Fitting a small helical binder to a superoxide dismutase

How does a small protein hold on to a surface that is oily in some places and charged in others? This site on a superoxide dismutase from the PVC group of bacteria spreads lysine, arginine and glutamate among valine, leucine and proline, across helices and a terminal loop. A binder has to cover the nonpolar patches without stranding charges away from water.

The target sequence: MKRIIITAAVLVVAASNAQQAFAHCEVPCGIYADQRRFEQMLEDQKTIQKAMVSINELAAKSDALSKNQLTRWVVTKEEHATNTQHIIAQYFMTQRLKPGSEGYAKKLAAAHAVMVAAMKCKQSVDPATAATLRSAILDFYRAYEGKEPQIEG

The starting 63-residue minibinder: MEKYFKEMFKKAKKAKSKAEALSIFWEYAAKMVKDLGLTADEYEELEDYGRDELRKNYLKRFQ

The two are predicted to dock like this:
């Protein structure tokens, strides 16, 4: 029974074509730029969660290679959480969110919630904090676009 | 492991978007790591299997 489930999972490995989502030539440039940033933040979230899994596994090991890989995963987690905060601050808060626009305060609050969730990912190795970051990113998407995300994370 | 997938797919069936369904998957992946102590290799297999099953059975209704 457990063997059958694992065997079925192996057949799926060939399907990582995230690049096709970027090839929609018919999308207006502004919409593409927004979509790319949301995709980047969702990719950051996946990397952060993977890093936490690796950190938790390696933390029990004492050999030099394991310590090196652990440190690399900690750096990776920090860098991707920081990148998400940078996207929010530089692209959205600075360039896209205009004072006086519809829903301005709500959009700012949702954007700030993403930055806080990313900070908590830096401070934790619990994968639940990475799942919370994803929820915050999608809540910001909902506030920003006014509709449900159709992007694949 | 079956308990987590059963609950995850039940919730994902109610999702309003592809992104929401995938968030439910990532939430349950986090729960499985914590509760079952998955290694990085096991997590990668979970990621591949779980996402493919979700795509095949629940995400096709979104375009």
């Amino acid at each position: 029974m457990k063997r059958i489930i694992i065997t079925a999972a192996v057949l799926v490995v060939a399907a990582s074509n995230a690049q096709q989502a970027f090839a929609h030539c018919e999308v207006p440039c502004g919409i593409y730029a927004d979509q790319r940033r949301f995709e980047q933040m969702l990719e950051d979230q996946k990397t952060i969660q993977k890093a936490m899994v690796s950190i938790n596994e390696l933390a029990a090991k004492s050999d030099a290679l394991s310590k090196n890989q652990l440190t690399r995963w900690v750096v990776t987690k920090e860098e991707h959480a920081t990148n998400t905060q940078h996207i929010i601050a530089q692209y959205f808060m600075t360039q896209r969110l205009k004072p006086g626009s519809e829903g301005y305060a709500k959009k700012l609050a949702a954007a700030h919630a993403v930055m806080v969730a990313a900070m908590k990912c830096k401070q934790s190795v619990d994968p639940a904090t990475a799942a919370t970051l994803r929820s915050a990113i999608l809540d910001f998407y909902r506030a920003y676009e006014g509709k449900e995300p159709q992007i694949e994370g | 492991m079956e308990k987590y997938f059963k609950e995850m797919f039940k919730k994902a069936k109610k999702a309003k978007s592809k992104a929401e369904a995938l968030s439910i998957f990532w939430e349950y992946a986090a729960k499985m790591v914590k509760d079952l102590g998955l290694t990085a290799d096991e997590y990668e297999e979970l990621e591949d299997y779980g996402r493919d099953e979700l795509r095949k059975n629940y995400l096709k209704r979104f375009q």

All structures and outcomes here are predictions, and none of these binders has been made or assayed. Each mutant is built on the current lead, the best design so far, and compared with it. Residues belong to the binder unless marked as the target's.

Problem: Ala29 grazes target Gln49, and Arg51 sits near the similarly charged target Lys46. What happens with Ala29 to Asn and Arg51 to His?

Solution: The mutant ranks lower and is dropped. Asn29 still only grazes Gln49, while His51 hydrogen bonds to the backbone of target Glu152. Leu22 gains target Ile151, but Arg55 loses its salt bridge to Glu152, which may outweigh the gains.

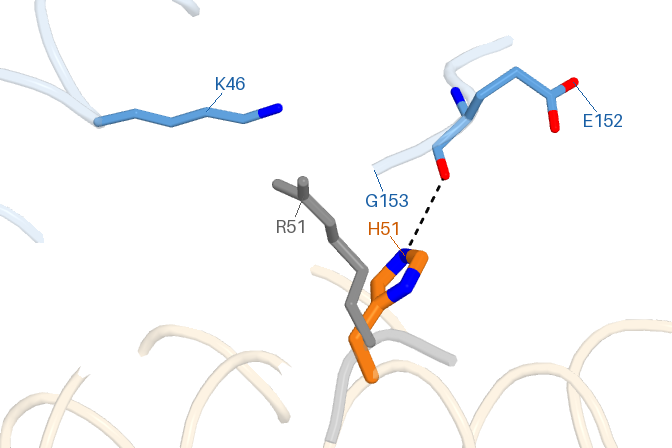
Arg51 to His near target Lys46, Glu152 and Gly153, with the old side chain gray, the new one orange and target residues blue. These views use one predicted model apiece and draw its polar contacts as dashes; a bond that most other predictions lack is treated as absent in the text.

Problem: Ala29 lightly touches target Gln49, and Glu53 has no steady partner on the target. How do Ala29 to Leu and Glu53 to Tyr fare?

Solution: The pair comes out ahead in the prediction and becomes the current lead. Neither residue gains a contact, though Arg51 no longer crowds target Lys46. Leucine's liking for helices might help, but the two substitutions cannot be credited separately.

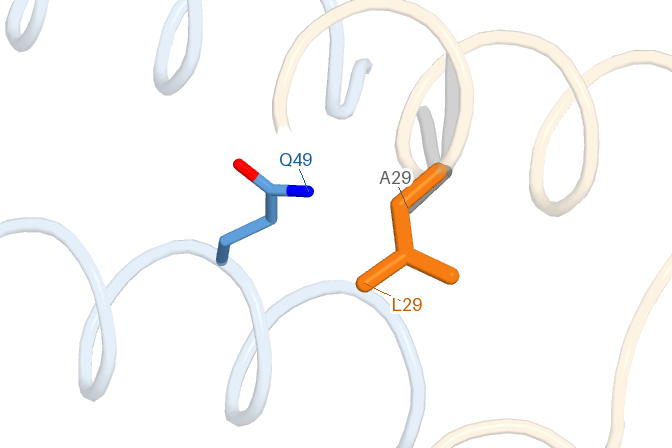
Ala29 to Leu beside target Gln49.

Problem: Lys18 brushes target Ile151 and Glu152, and Ala30 rests on target Pro127. What follows from Lys18 to His and Ala30 to Leu?

Solution: The modelled interface deteriorates sharply. His18 hydrogen bonds to the Ile151 backbone and meets Glu152, and Leu30 reaches target Gln49 as well as Pro127. However, Trp26 loses its backbone hydrogen bond with Gln49, Val33 leaves Pro127, and Arg51 again approaches target Lys46. The larger leucine may wedge the helices apart.

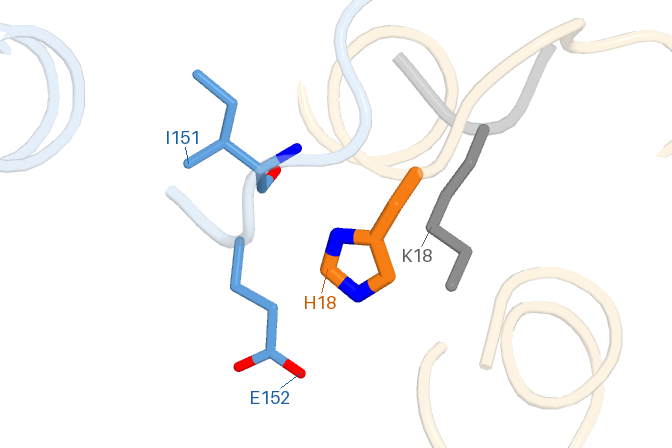
Lys18 to His beside target Ile151 and Glu152.

Problem: Val33 lies against target Val53 and Pro127, while Ala40 shares a backbone hydrogen bond with target Glu57. What about Val33 to Glu with Ala40 to Ser?

Solution: By the model, this mutant is far less likely to bind, and it has no reliable placement. A carboxylate forced into a nonpolar patch is the likelier culprit, although Ser40 could contribute.

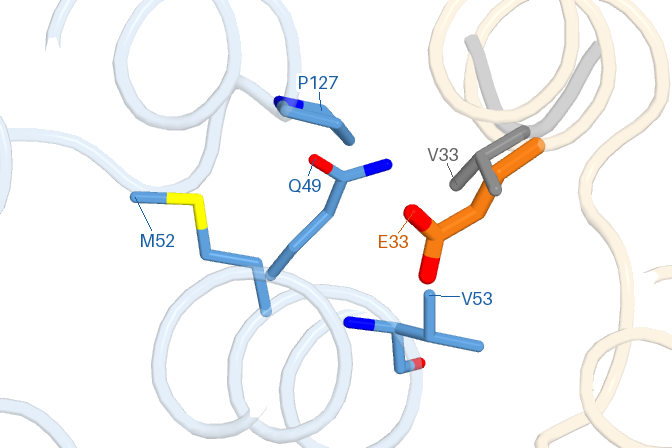
Val33 to Glu, laid onto the earlier pose, with target Gln49, Met52, Val53 and Pro127.

Problem: Ala19 nestles against target Pro149 and Ile151, and Leu38 skims target Val53. What do Ala19 to Met and Leu38 to Tyr do?

Solution: The design falls far behind in the prediction. Met19 adds target Leu42 and Leu138 to its neighbors, and Tyr38 skims target Val53 and Glu57, but the whole binder shifts. The added bulk may be displacing it.

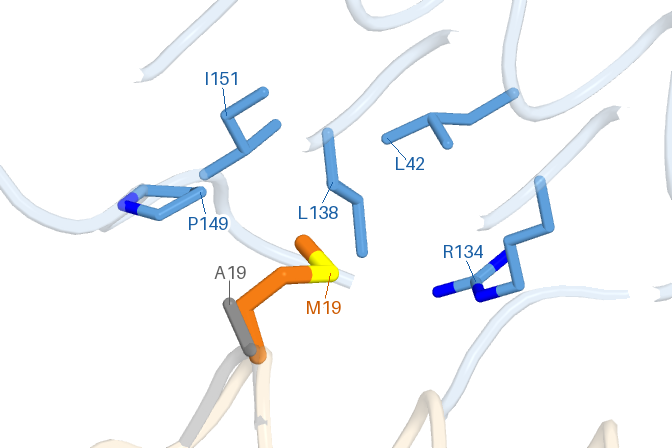
Ala19 to Met with target Leu42, Arg134, Leu138, Pro149 and Ile151, the old binder laid onto the new pose.

Problem: Ala19 touches target Pro149 and Ile151, and Lys34 forms a salt bridge with target Asp126. Where do Ala19 to Val and Lys34 to Tyr lead?

Solution: They rank far lower, with no dependable pose. Tyrosine cannot form that salt bridge, and branched valine may fit poorly where alanine sits. Either could be responsible.

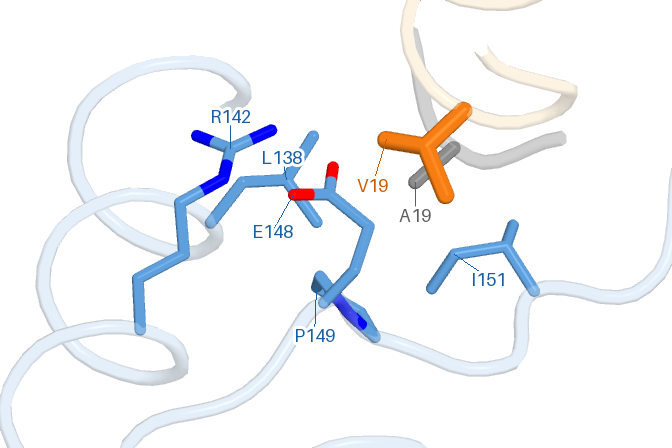
Ala19 to Val near target Leu138, Arg142, Glu148, Pro149 and Ile151.

Problem: Ser17 touches and hydrogen bonds to target Glu148. Tyr43 hydrogen bonds to target Gln49 and lies across target Lys50 and Val53. What comes of Ser17 to Arg and Tyr43 to Thr?

Solution: Predicted binding becomes much less likely, and the model cannot settle on a placement. Threonine keeps a hydroxyl but lacks tyrosine's reach and broad ring, a plausible cause, though the loss of Ser17 may matter too.

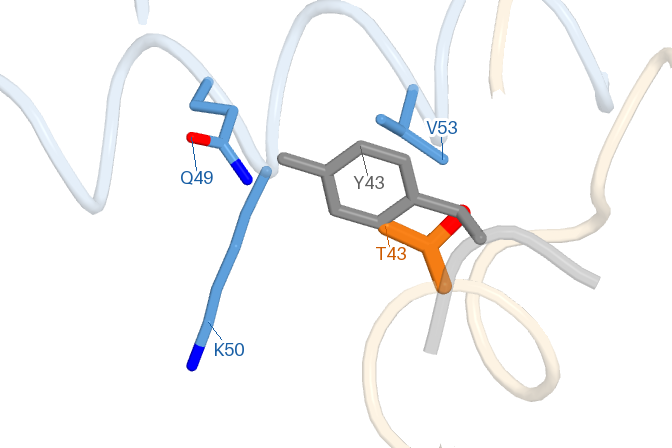
Tyr43 to Thr beside target Gln49, Lys50 and Val53.

Problem: Ala30 sits against target Pro127. What does Ala30 to Asp do alone?

Solution: The mutant ranks far lower and its position is uncertain. Aspartate would bring a charge against the proline ring, near the acidic target Asp126. Taken with the Leu30 mutant, this suggests a spot suited to something small and nonpolar.

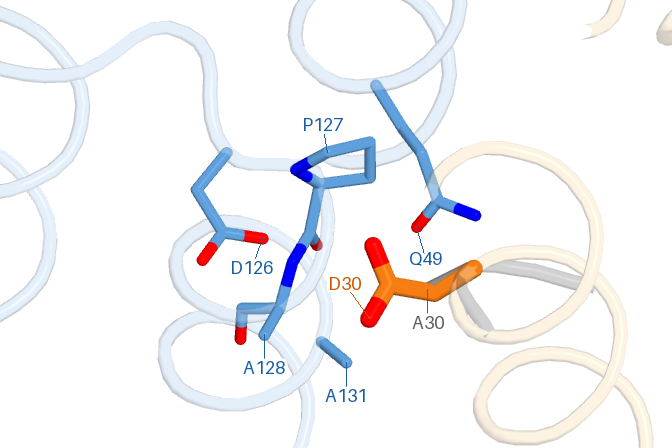
Ala30 to Asp, laid onto the earlier pose, with target Gln49, Asp126, Pro127, Ala128 and Ala131.

Problem: Lys34 pairs with target Asp126. How does the model respond to Lys34 to Glu?

Solution: It puts the mutant behind the current lead. Glu34 stays near Asp126, so an attraction has probably turned into a repulsion.

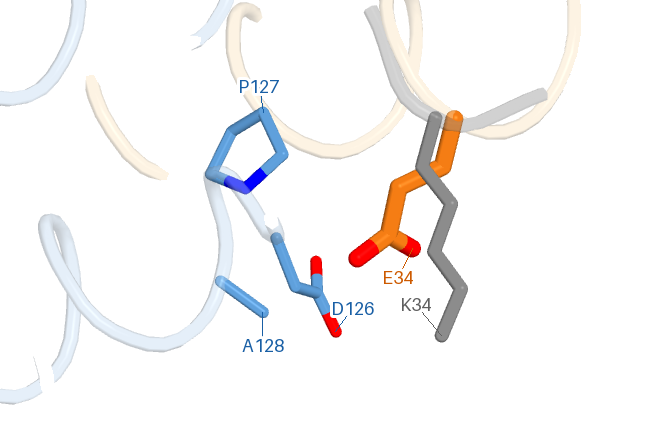
Lys34 to Glu near target Asp126, Pro127 and Ala128.

Problem: Leu46, in the third helix, makes no lasting contact with the target. Does Leu46 to Ala matter?

Solution: The modelled interface improves, and this mutant takes over as the current lead. Ala46 also stays clear of the target, and Arg51 even returns near target Lys46. The contacts do not explain the gain, which may come from how the binder's own helices fit together.

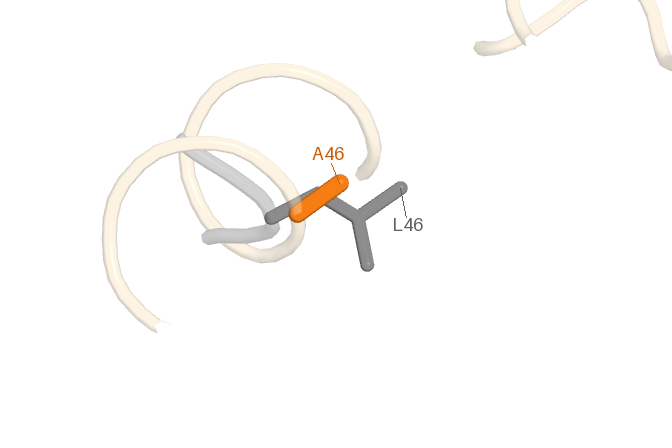
Leu46 to Ala, with no target residue close enough to draw.

Problem: Ser23 grazes target Arg134 and Leu138. Trp26 lies against target Lys46 and Arg134 and shares a backbone hydrogen bond with target Gln49. What is the effect of Ser23 to Asp and Trp26 to Tyr?

Solution: The mutant is less likely to bind, by the model. Tyr26 keeps tryptophan's contacts, Arg51 eases away from Lys46, and Asp23 hydrogen bonds to target Ser135 while pressing on it and Leu138. A charge against leucine could be costly, but this pair cannot establish that.

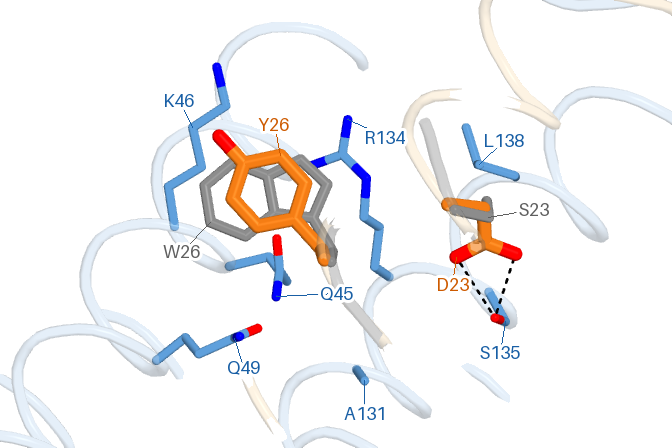
Trp26 to Tyr and Ser23 to Asp with target Gln45, Lys46, Gln49, Ala131, Arg134, Ser135 and Leu138.

Problem: Leu22 rests on target Ile151 and Gly153, and Ser23 brushes target Arg134 and Leu138. How do Leu22 to Glu and Ser23 to Asp compare with the current lead?

Solution: They land far behind in the prediction. Glu22 trades leucine's packing for a hydrogen bond to the Gly153 backbone, and Asp23 makes only glancing contacts. Trp26 also loses its bond with target Gln49, suggesting that the helix sits less well.

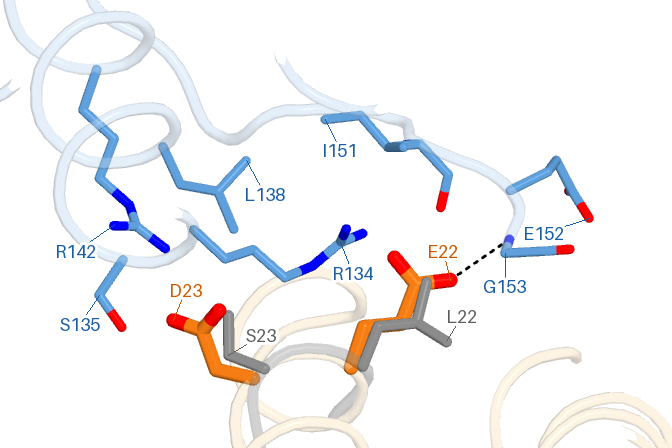
Leu22 to Glu and Ser23 to Asp with target Arg134, Ser135, Leu138, Arg142, Ile151, Glu152 and Gly153.

Problem: Glu27 just reaches target Ala131. What changes with Glu27 to Gln?

Solution: The ranking is about level, so the current lead stays. Gln27 skims target Ala131 and Ser135, and the charge seems to matter little at this fringe.

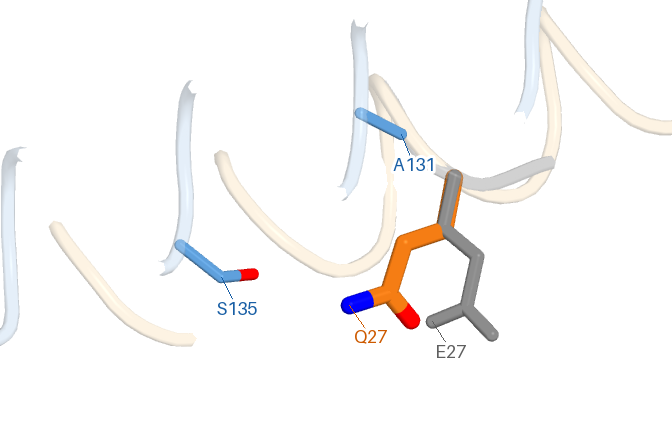
Glu27 to Gln beside target Ala131 and Ser135.

Problem: Glu47 has no steady target contact, while Arg51 touches target Gly153 and lies near target Lys46. What do Glu47 to Leu and Arg51 to Phe bring?

Solution: The mutant ranks far lower and finds no convincing pose. Two oily side chains probably suit the charged surroundings of target Lys50 and Glu152 poorly, though their effects cannot be separated.

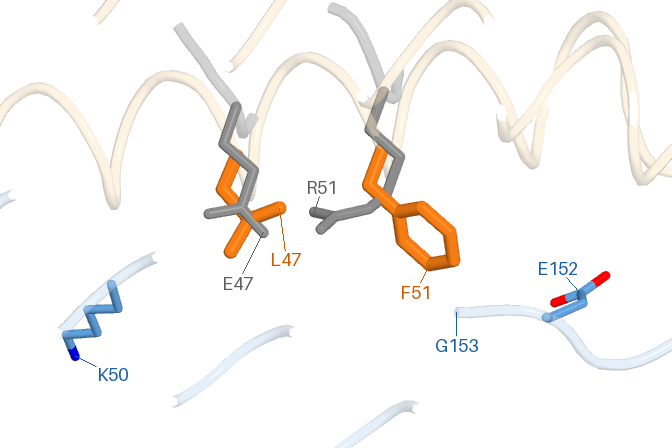
Arg51 to Phe and Glu47 to Leu near target Lys50, Glu152 and Gly153.

Problem: Trp26 contacts target Lys46, Gln49 and Arg134, and Asp52 has no regular target partner. What happens with Trp26 to Tyr and Asp52 to Ser?

Solution: This mutant ranks higher and is the new current lead. Tyr26 preserves the old contacts, and Ser52 makes none. Nearby, Ala19 gains target Leu138, Ser23 hydrogen bonds to target Ser135, and Leu22 moves from target Ile151 and Gly153 to Glu152. The helix may be settling in better, through either substitution. Tyr26's presence here also points to Asp23 as the liability in their earlier pairing.

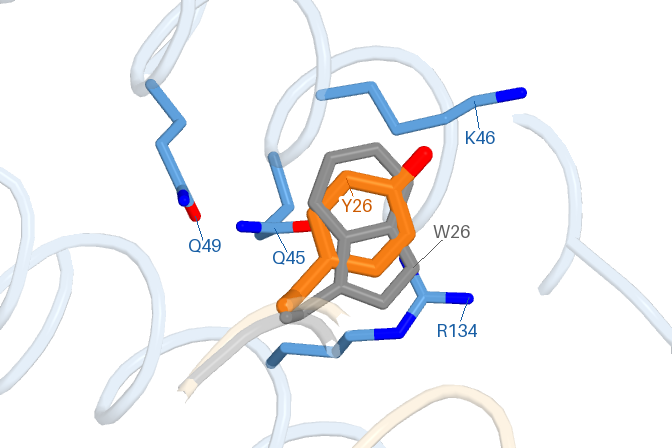
Trp26 to Tyr with target Gln45, Lys46, Gln49 and Arg134.

Problem: Ser23 now hydrogen bonds to target Ser135. What does Ser23 to Asp do by itself?

Solution: The modelled interface deteriorates badly. Asp23 keeps the hydrogen bond but presses on target Ser135 and Leu138. Ala19 loses Leu138, and Leu22 slips back to its earlier partners. A larger, charged group appears to fit poorly beside that leucine.

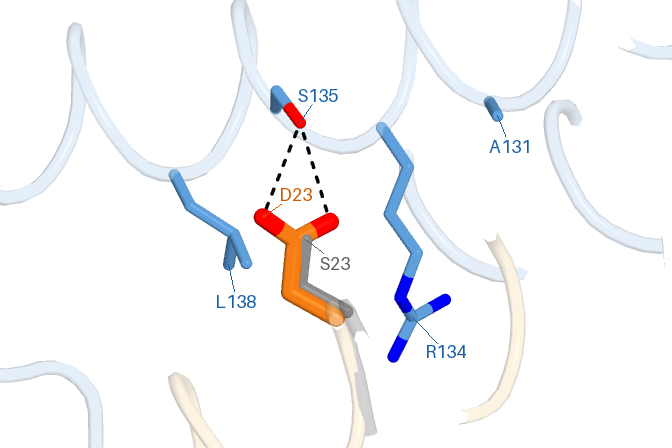
Ser23 to Asp with target Ala131, Arg134, Ser135 and Leu138.

Problem: Leu22 now rests on target Glu152, with Ser23 bonded to target Ser135. How do Leu22 to Glu and Ser23 to Asp fare in this setting?

Solution: They come out behind in the prediction, though by less than Asp23 alone. Asp23 again meets target Ser135 and Leu138. Glu22 forms a salt bridge with target Arg134, perhaps a partial compensation, but sits close to the negative Glu152. Arg55 loses its bridge to Glu152, and Arg51 its hydrogen bond to the target Gly153 backbone.

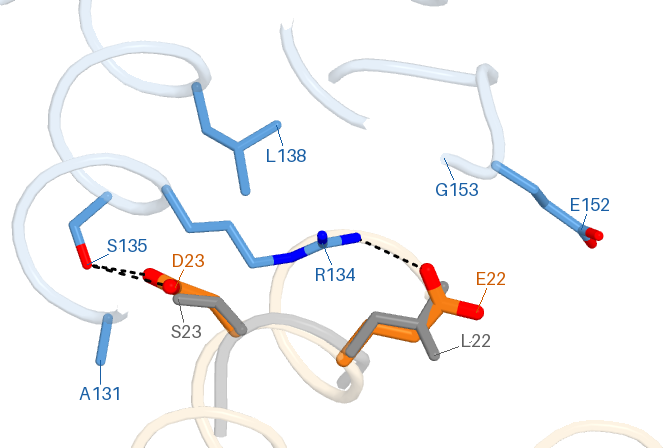
Ser23 to Asp and Leu22 to Glu with target Ala131, Arg134, Ser135, Leu138, Glu152 and Gly153.

The best design carries Trp26 to Tyr, Ala29 to Leu, Leu46 to Ala, Asp52 to Ser and Glu53 to Tyr. It ranks far above the start, with a confidently predicted interface, although only Tyr26 among these has a firm contact with the target.

Its sequence: MEKYFKEMFKKAKKAKSKAEALSIFYEYLAKMVKDLGLTADEYEEAEDYGRSYLRKNYLKRFQ

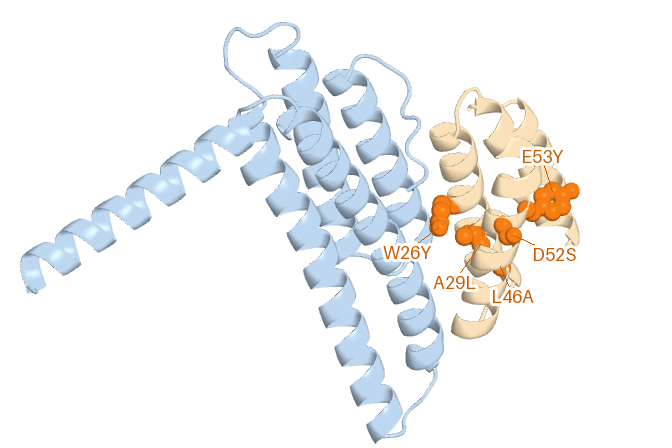
The whole final complex, with the target pale blue, the binder pale orange and the side chains that differ from the start as orange spheres.

The predictions favor a second helix with small residues where it comes closest to the target: Ala19 at target Leu138 and Pro149, Ser23 at target Ser135, and Ala30 at target Pro127. Nonpolar Val33 covers target Val53 and Pro127, Leu22 rests on the terminal loop, and an aromatic ring at 26 lies against target Lys46 and Arg134. Tyr43 supplies both a ring and a hydrogen bond at target Gln49, Lys50 and Val53. Polar links complete the modelled interface, joining Ser17 to target Glu148, Ala40's backbone to target Glu57, Glu47 to target Lys50, and Arg51 and Arg55 to target Glu152.

The clearest thing to avoid is an acidic residue at 23, 30 or 34. Paired substitutions also caution against bulk at 19 or 30, acids at 22 or 33, a short side chain at 43, and oily residues at 47 and 51. Extra contacts alone do not ensure a higher rank, and positions away from the interface are worth exploring.